Nanobody design against an SOS-response transcriptional repressor

The target was an SOS-response transcriptional repressor, possibly a single domain of it: MTESIVARNTKRIIDEKCYNKGAIGRKAGYDIKKFSNMLHGRKIITDIDVFNIANALEVEPNELFKE

The starting design was a 126-residue nanobody (VHH): QVQLVESGGGPVEAGGSLRLSCAASGRTDSISFMAWFRQAPGKEREFLSVLLLRVPFTSIADSVKGRFTMSRDPAKITVYLQMNGLKPEDTAVYYCAAKRSLNVDYYSSPEDYDDWGQGTQVTVSS

Co-folded model of the target and the binder:
């Protein structure tokens, strides 16, 4: 199964900018369990989730769809 | 559910421009993506562009990047395809499509879309 492109880019940006995963999840409005499940493919990522995650990472939504 | 009506097609000379419109009606509150595809005679339906209605995300296929631009009306569920520098190989039926699924990871194949317009013909003469 192919990993979610949004989840992959979210993890990449967190790593590149040395962010704390828990802090980003909370900033996006999620508890740590829900955010972890989104990043590991156990919950689907919706358009509203893209908005929340992009805002928390301080990137434009298109950055979450890069190949 | 969702009804999609394309307009703005027609004949155009090579090098010219056209602006296609797609108006959505019906149960539009469930739409996540709206997209443009085209189908040239004897070919499969080709993905051109997509945007999300609720998030500022837009993607353009490499084959038309720099010439085509997708946009939307901020006040209603209408999307546009601005086509510049048209070539005879752009001759095709252009389709508007809408996806109602919440999952954002799939948008570039015709199978990803739930609703389709009837299409509008674009014919580019040399």
């Amino acid at each position: 199964m192919t990993e979610s492109i949004v989840a992959r880019n979210t993890k990449r940006i967190i790593d590149e900018k040395c962010y704390n995963k828990g802090a980003i999840g909370r900033k996006a409005g999620y508890d740590i369990k829900k955010f972890s499940n989104m990043l590991h493919g156990r919950k689907i990522i919706t358009d509203i989730d893209v908005f929340n995650i992009a805002n928390a990472l301080e990137v434009e939504p298109n950055e979450l769809f890069k190949e | 559910q969702v009804q999609l009506v394309e307009s703005g097609g027609g004949p155009v000379e090579a090098g010219g421009s056209l602006r296609l419109s797609c108006a959505a009606s019906g149960r539009t509150d469930s739409i996540s993506f709206m997209a443009w595809f085209r189908q040239a005679p004897g070919k499969e339906r080709e993905f051109l562009s997509v945007l999300l209605l609720r998030v500022p995300f837009t993607s353009i296929a490499d084959s038309v990047k720099g010439r085509f631009t997708m946009s939307r009306d901020p006040a209603k569920i209408t999307v546009y395809l601005q086509m510049n520098g048209l070539k005879p190989e752009d001759t095709a039926v252009y389709y508007c499509a809408a996806k109602r699924s919440l999952n954002v990871d799939y948008y570039s194949s015709p199978e990803d879309y739930d609703d389709w317009g009837q299409g509008t013909q674009v014919t580019v003469s040399s």

The modelled site combined helical target residues, including D47, V50, P61, N62 and F65, with loop residues S4, I45 and T46. The binder met it with CDR2 (L52 and R54 through T58) and CDR3 (L102, V104, D105 and Y107). Residues are numbered sequentially along each chain, with no antibody scheme. All structures and outcomes were computed, and none was confirmed by experiment. Each variant was built on the running best and compared with it.

Variant 1. The mutation was R to E at position 54, in CDR2, where arginine formed a salt bridge with the target's D47 and lay against I48. It was predicted to leave the binder holding the target far less tightly, and the starting design remained the running best. The variant could not be placed with confidence. The likely cause was the charge reversal, which replaced an attractive pair with two acids.

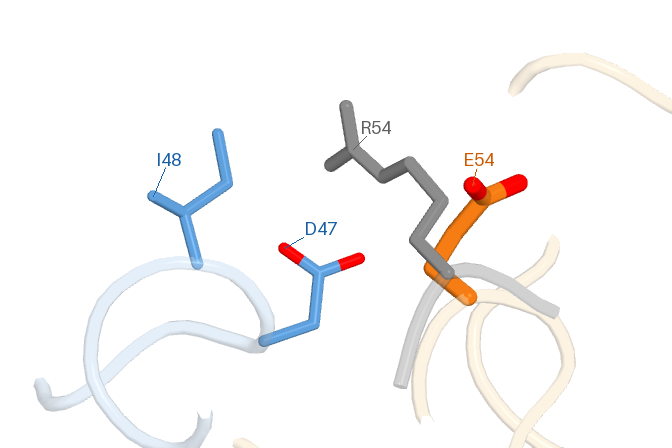
R to E at position 54 beside D47 and I48, with the old side chain in gray, the new one in orange and target residues in blue. Here and below, any dashes link polar atoms that lie close in one sampled model; the text follows the consensus of the predictions, so the two can differ.

Variant 2. Two CDR3 mutations came together, L to M at position 102 and D to T at position 105. L102 had touched the target's T46, while D105 had hydrogen-bonded to S4 and the backbone of I5. The pair was expected to improve binding and became the running best. The pose shifted: M102 reached the target's T46, D47 and F65, and T105 touched T2 and made a backbone hydrogen bond to R8. The binder's F33 and L52 gained contact with F65, and its V55 with V50. Its L52 left D47, R54 left I48, and T58 lost a backbone hydrogen bond to N62. Fuller nonpolar cover of F65 may have outweighed those losses, but this variant could not divide the credit between the mutations.

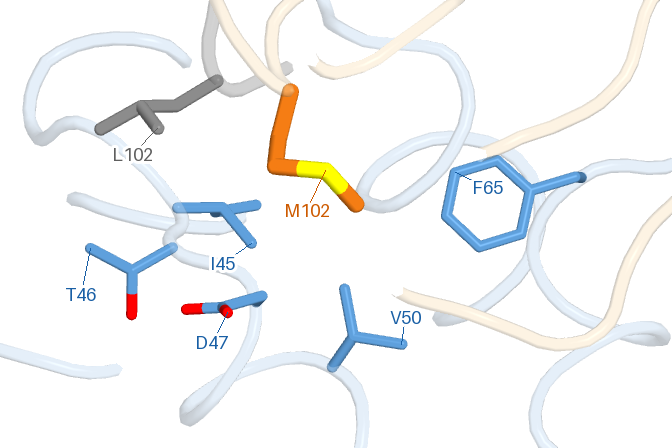
L to M at position 102 among the target's I45, T46, D47, V50 and F65, with the old binder laid onto the new pose.

Variant 3. The mutation was N to M at position 103, in CDR3. The asparagine rested against the target's I44 and hydrogen-bonded to the backbone of I45. Introducing methionine was predicted to lower binding sharply, and it was not kept. No reliable pose emerged. Methionine lacks asparagine's amide, so the loop had plausibly lost a polar anchor on the target's main chain.

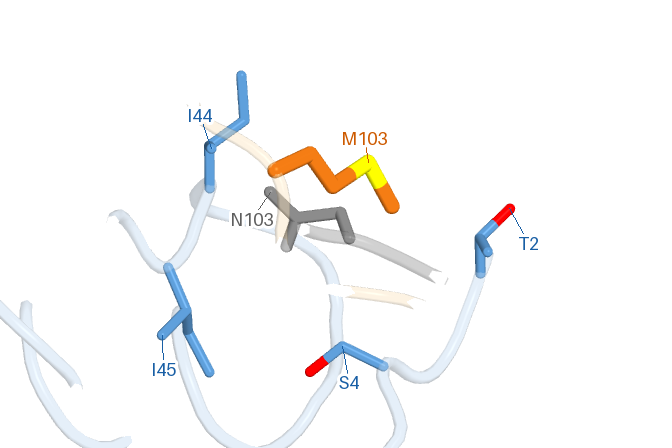
N to M at position 103 near the target's T2, S4, I44 and I45.

Variant 4. The mutation was L to K at position 52, a CDR2 residue that now lay against the target's F65. With lysine there, recognition of the target was forecast to deteriorate severely, so leucine stayed. The placement of the binder became uncertain. A charged amine is costly to remove from water, and it probably suited this nonpolar contact poorly.

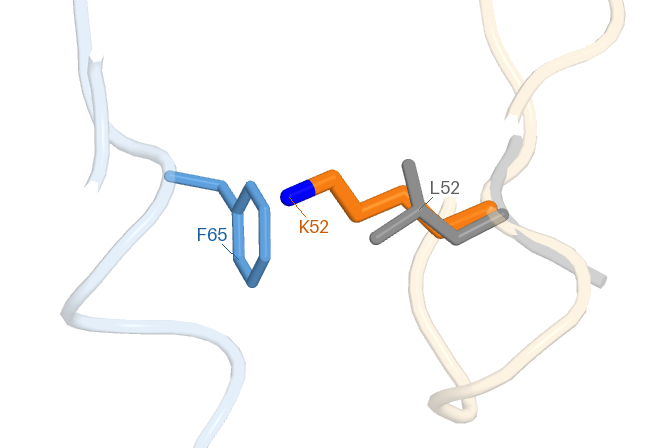
L to K at position 52 beside the target's F65, with the variant laid onto the earlier design's pose.

Variant 5. The mutation was S to L at position 108, in CDR3. The serine hydrogen-bonded to the target's terminal E67 through both its backbone and its side chain. The predicted direction for binding was steeply downward, and the running best stood. There was no dependable complex to inspect, but leucine would have removed the hydroxyl and brought nonpolar bulk next to an acid.

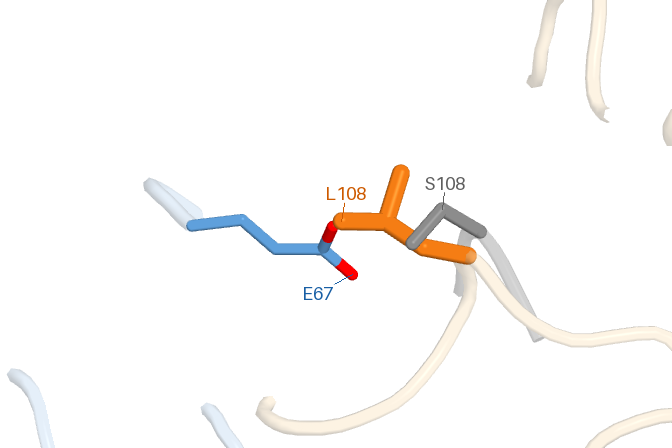
S to L at position 108 beside the target's E67, with the variant superimposed on the earlier design's pose.

Variant 6. The mutation was Y to N at position 106, where the CDR3 tyrosine lay against the target's R8 and E67. The variant was predicted to bind much less tightly and was set aside. N106 only grazed E67 and no longer reached R8. The binder's V55 also lost contact with V50, and its V104 stopped nestling against I5. The broad ring seemed to have covered both long charged side chains and helped seat the rest of the binder, which the short amide could not do.

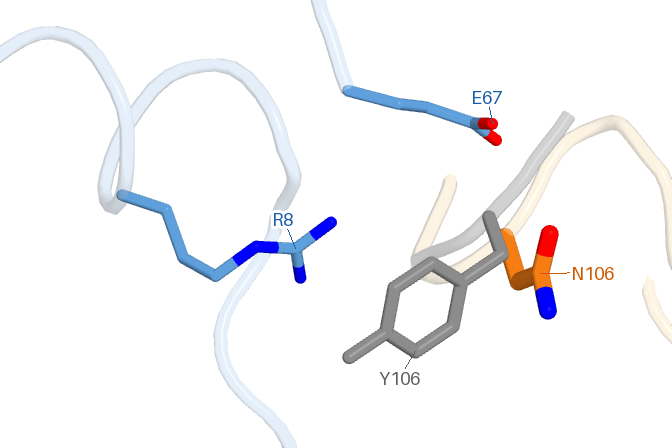
Y to N at position 106 with the target's R8 and E67.

Variant 7. The mutation was S to D at position 108, again replacing the serine that hydrogen-bonded to the target's E67. It was expected to weaken binding greatly and was dropped. The pose could not be trusted. Aspartate is small and polar, but its charged side chain cannot donate a hydrogen bond and would repel E67. Taken with the leucine result, this suggested a need for a neutral donor.

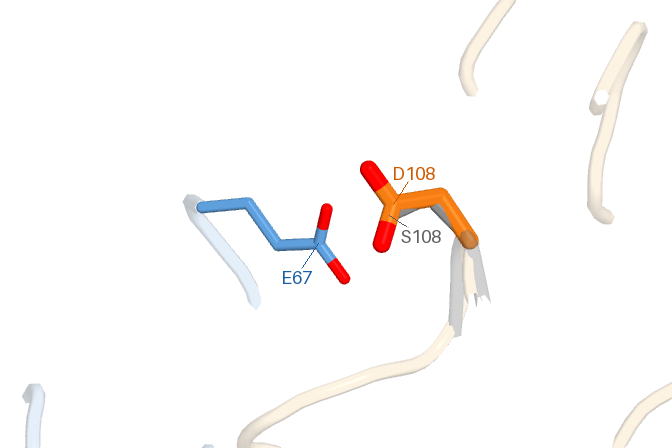
S to D at position 108 next to the target's E67, with the variant laid onto the earlier design's pose.

Variant 8. The mutation was Y to N at position 107, in CDR3. This tyrosine touched the target's I5 and E67 and made a backbone hydrogen bond to E67. Introducing asparagine lowered predicted binding by a wide margin, so Y107 was retained. No convincing binding arrangement was found. Asparagine could in principle have kept the backbone bond, which pointed to the lost aromatic surface as the likelier cause.

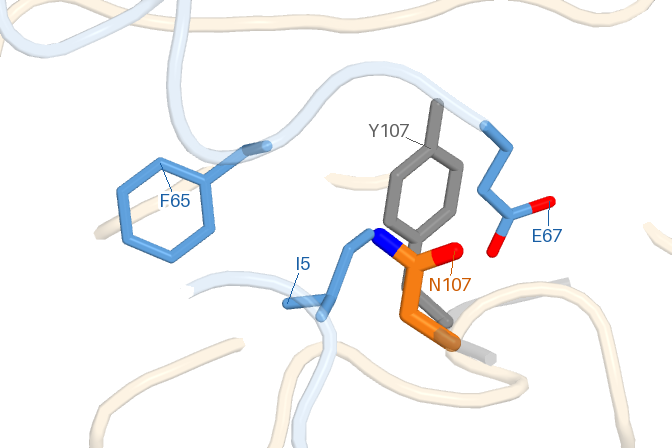
Y to N at position 107 near the target's I5, F65 and E67, with the variant overlaid on the earlier design's pose.

Variant 9. The mutation was L to I at position 52, where leucine contacted the target's F65. With this change, recognition of the target was predicted to improve, and the variant became the running best. I52 touched the same residue, so the contacts did not explain the gain. Unlike lysine, isoleucine kept the position nonpolar, and its branching nearer the backbone may have given a better fit.

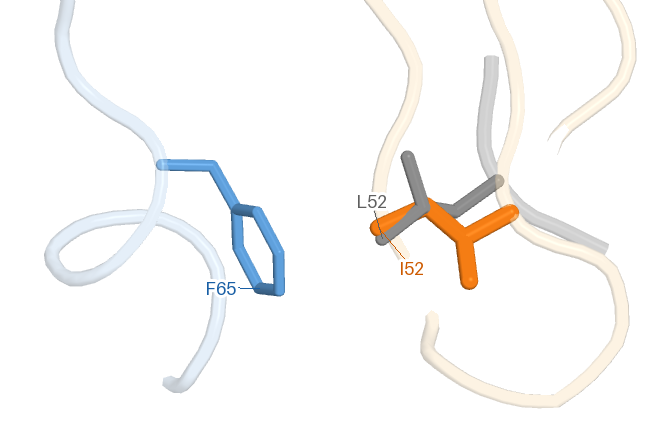
L to I at position 52 against the target's F65.

Variant 10. The mutations were R to E at position 54 and D to E at position 112. R54 still touched the target's D47 and formed a salt bridge with it, while D112 in CDR3 had no consistent target contact. The computed direction for binding was downward, and neither mutation was carried forward. E54 remained against D47, putting like charges close together, and E112 made no lasting contact. Repulsion was the more plausible cause, in line with variant 1, though a contribution from position 112 could not be excluded.

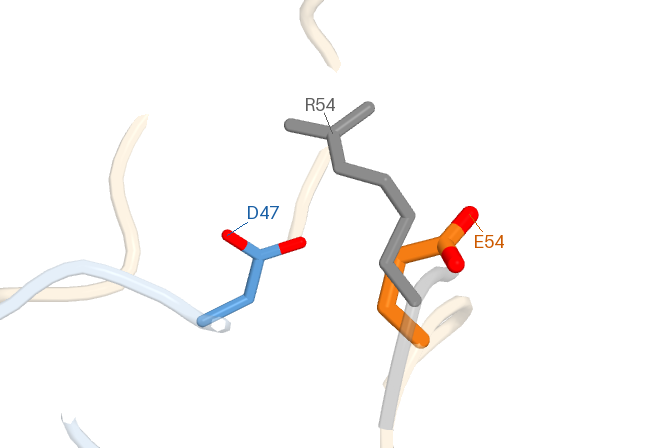
R to E at position 54 beside the target's D47.

Variant 11. The mutations, both in CDR3, were M to L at position 102 and S to N at position 109. M102 touched the target's T46, D47 and F65, and S109 had no regular partner on the target. Together they were predicted to leave the binder holding less tightly, and both were discarded. L102 reached the same residues as methionine, and N109 gained no stable contact. The contacts therefore offered no explanation and singled out neither mutation.

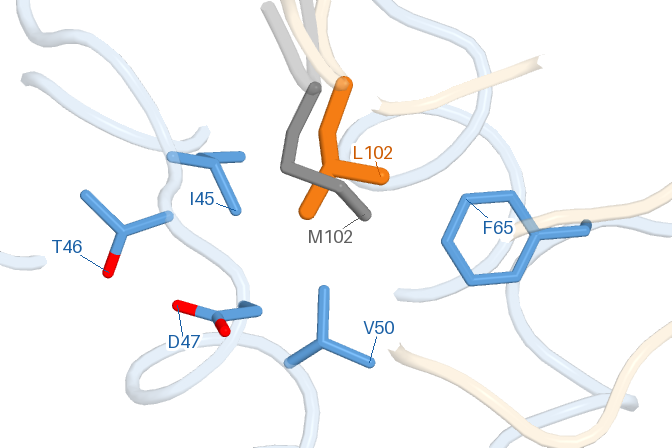
M to L at position 102 among the target's I45, T46, D47, V50 and F65.

Variant 12. The mutation was R to E at position 54, now alone on the design carrying I52. The arginine lay against the target's D47 in a salt bridge. Glutamate was expected to weaken binding severely and was not adopted. The binder had no credible placement. The charge reversal thus appeared sufficient for a loss without any change at position 112.

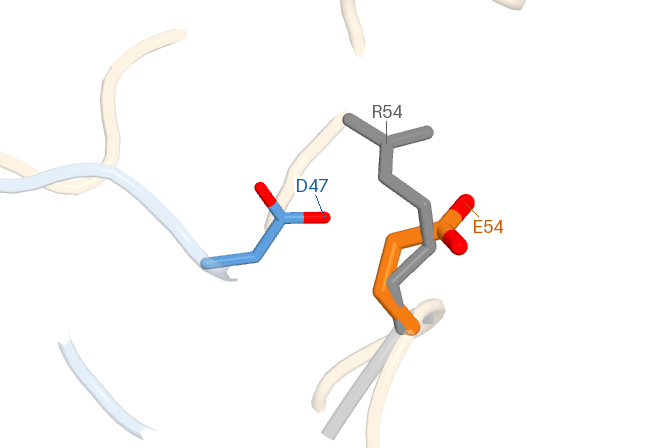
R to E at position 54 near the target's D47, with the variant laid onto the earlier design's pose.

Variant 13. The mutation was V to L at position 104, in CDR3. Since the pose shift, this valine had rested against the target's I5 and shared a backbone-to-backbone hydrogen bond with it. Introducing leucine was predicted to raise binding, and this became the running best. L104 kept the hydrogen bond but no longer packed against I5. No new contact accounted for the gain, although leucine may have suited the loop's conformation better.

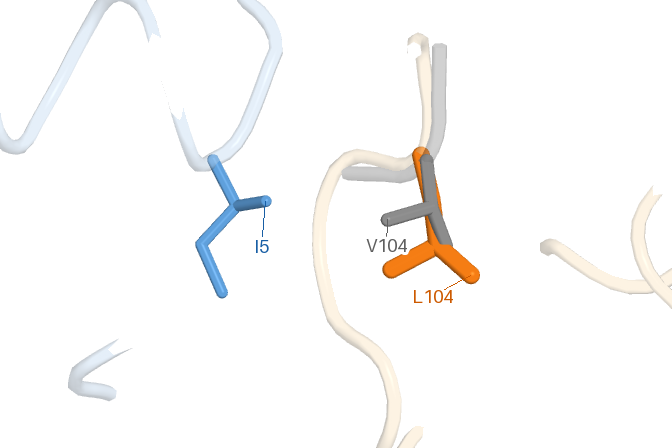
V to L at position 104 beside the target's I5.

Variant 14. The mutation was M to L at position 102, this time by itself. In the running best, methionine touched the target's T46 and F65. With leucine restored, modelled recognition deteriorated, so M102 stayed. L102 touched both residues and D47 as well, so wider contact did not account for the result. The flexible, unbranched methionine may simply have fitted better. This isolated a preference for methionine in this design, while the separate effect of T105 remained unknown.

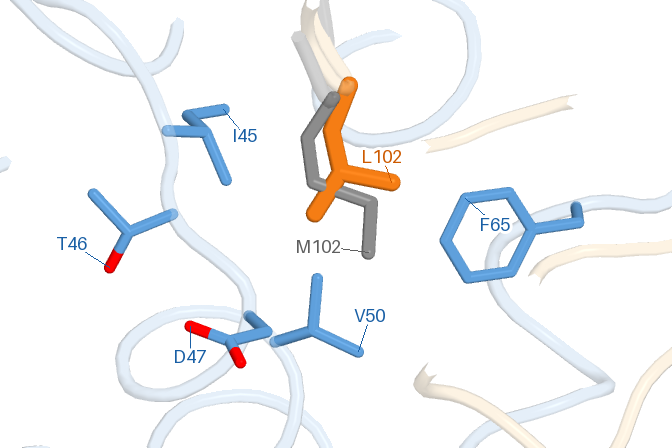
M to L at position 102 with the target's I45, T46, D47, V50 and F65.

Variant 15. The mutation was N to L at position 103, where asparagine still touched the target's I44 and hydrogen-bonded to the backbone of I45. Predicted binding moved sharply downward, and the running best was unchanged. L103 kept the contact with I44 but lost the hydrogen bond. Because leucine is close to asparagine in size and shape, this supported the amide as the important feature.

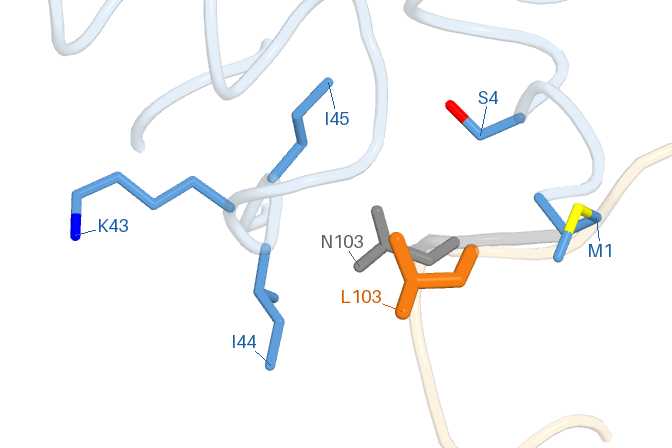
N to L at position 103 near the target's S4, K43, I44 and I45.

Variant 16. The mutation was R to E at position 54, on the design carrying L104. Here the arginine touched the target's D47 without forming a salt bridge. The variant was predicted to bind less tightly, and arginine was kept. E54 also touched D47, bringing the negative charges close. With no salt bridge to lose, the result suggested that the repulsion carried a cost of its own.

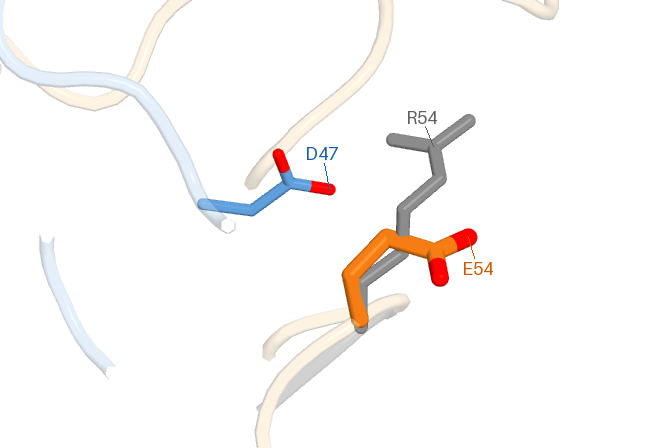
R to E at position 54 against the target's D47.

Variant 17. The mutation was N to K at position 103, replacing the residue that contacted the target's I44 and the backbone of I45. It was expected to weaken binding greatly and was not kept. The complex could not be modelled with confidence. Lysine can donate hydrogen bonds, but it is long and charged. Together with methionine and leucine, it suggested that this spot needed a short, neutral polar group.

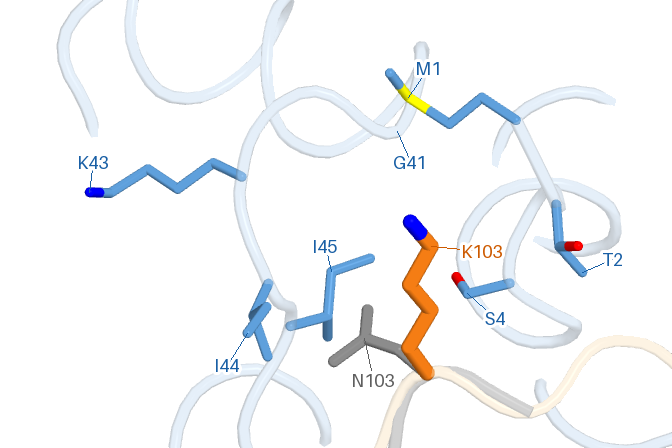
N to K at position 103 near the target's T2, S4, K43, I44 and I45.

The overall best was variant 13: QVQLVESGGGPVEAGGSLRLSCAASGRTDSISFMAWFRQAPGKEREFLSVLILRVPFTSIADSVKGRFTMSRDPAKITVYLQMNGLKPEDTAVYYCAAKRSMNLTYYSSPEDYDDWGQGTQVTVSS

It carried L to I at position 52, L to M at position 102, V to L at position 104 and D to T at position 105. It was predicted to bind far better than the starting design, although its modelled interface was only moderately confident.

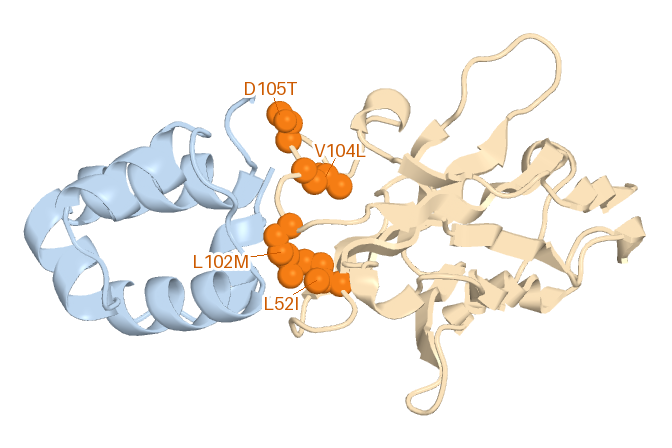
The final complex, with the target in pale blue, the binder in pale orange and the side chains that differ from the start as orange spheres.

For this target, the predictions favored nonpolar cover around F65, supplied by the binder's F33, I52, V55, F57 and M102, with V55 and P56 extending it to the target's F51. Isoleucine was preferred to leucine at position 52, and methionine to leucine at 102. In CDR3, they favored asparagine at 103 for the target's I45 backbone and leucine at 104, whose backbone bonded to I5. Tyrosines at 106 and 107 covered the target's R8, I5 and E67, and serine at 108 offered E67 a small neutral donor. T105 hydrogen-bonded to the target's T2 and R8 but was never tested alone. Arginine at 54 suited the acidic D47, though only glutamate was compared with it.

The predictions argued against acids facing the target's D47 or E67, lysine against F65, leucine at binder position 108, nonpolar or long charged replacements for N103, and exchanging either tyrosine for a small polar residue. They favored keeping those polar anchors and rings intact while making modest changes of shape among the nonpolar side chains.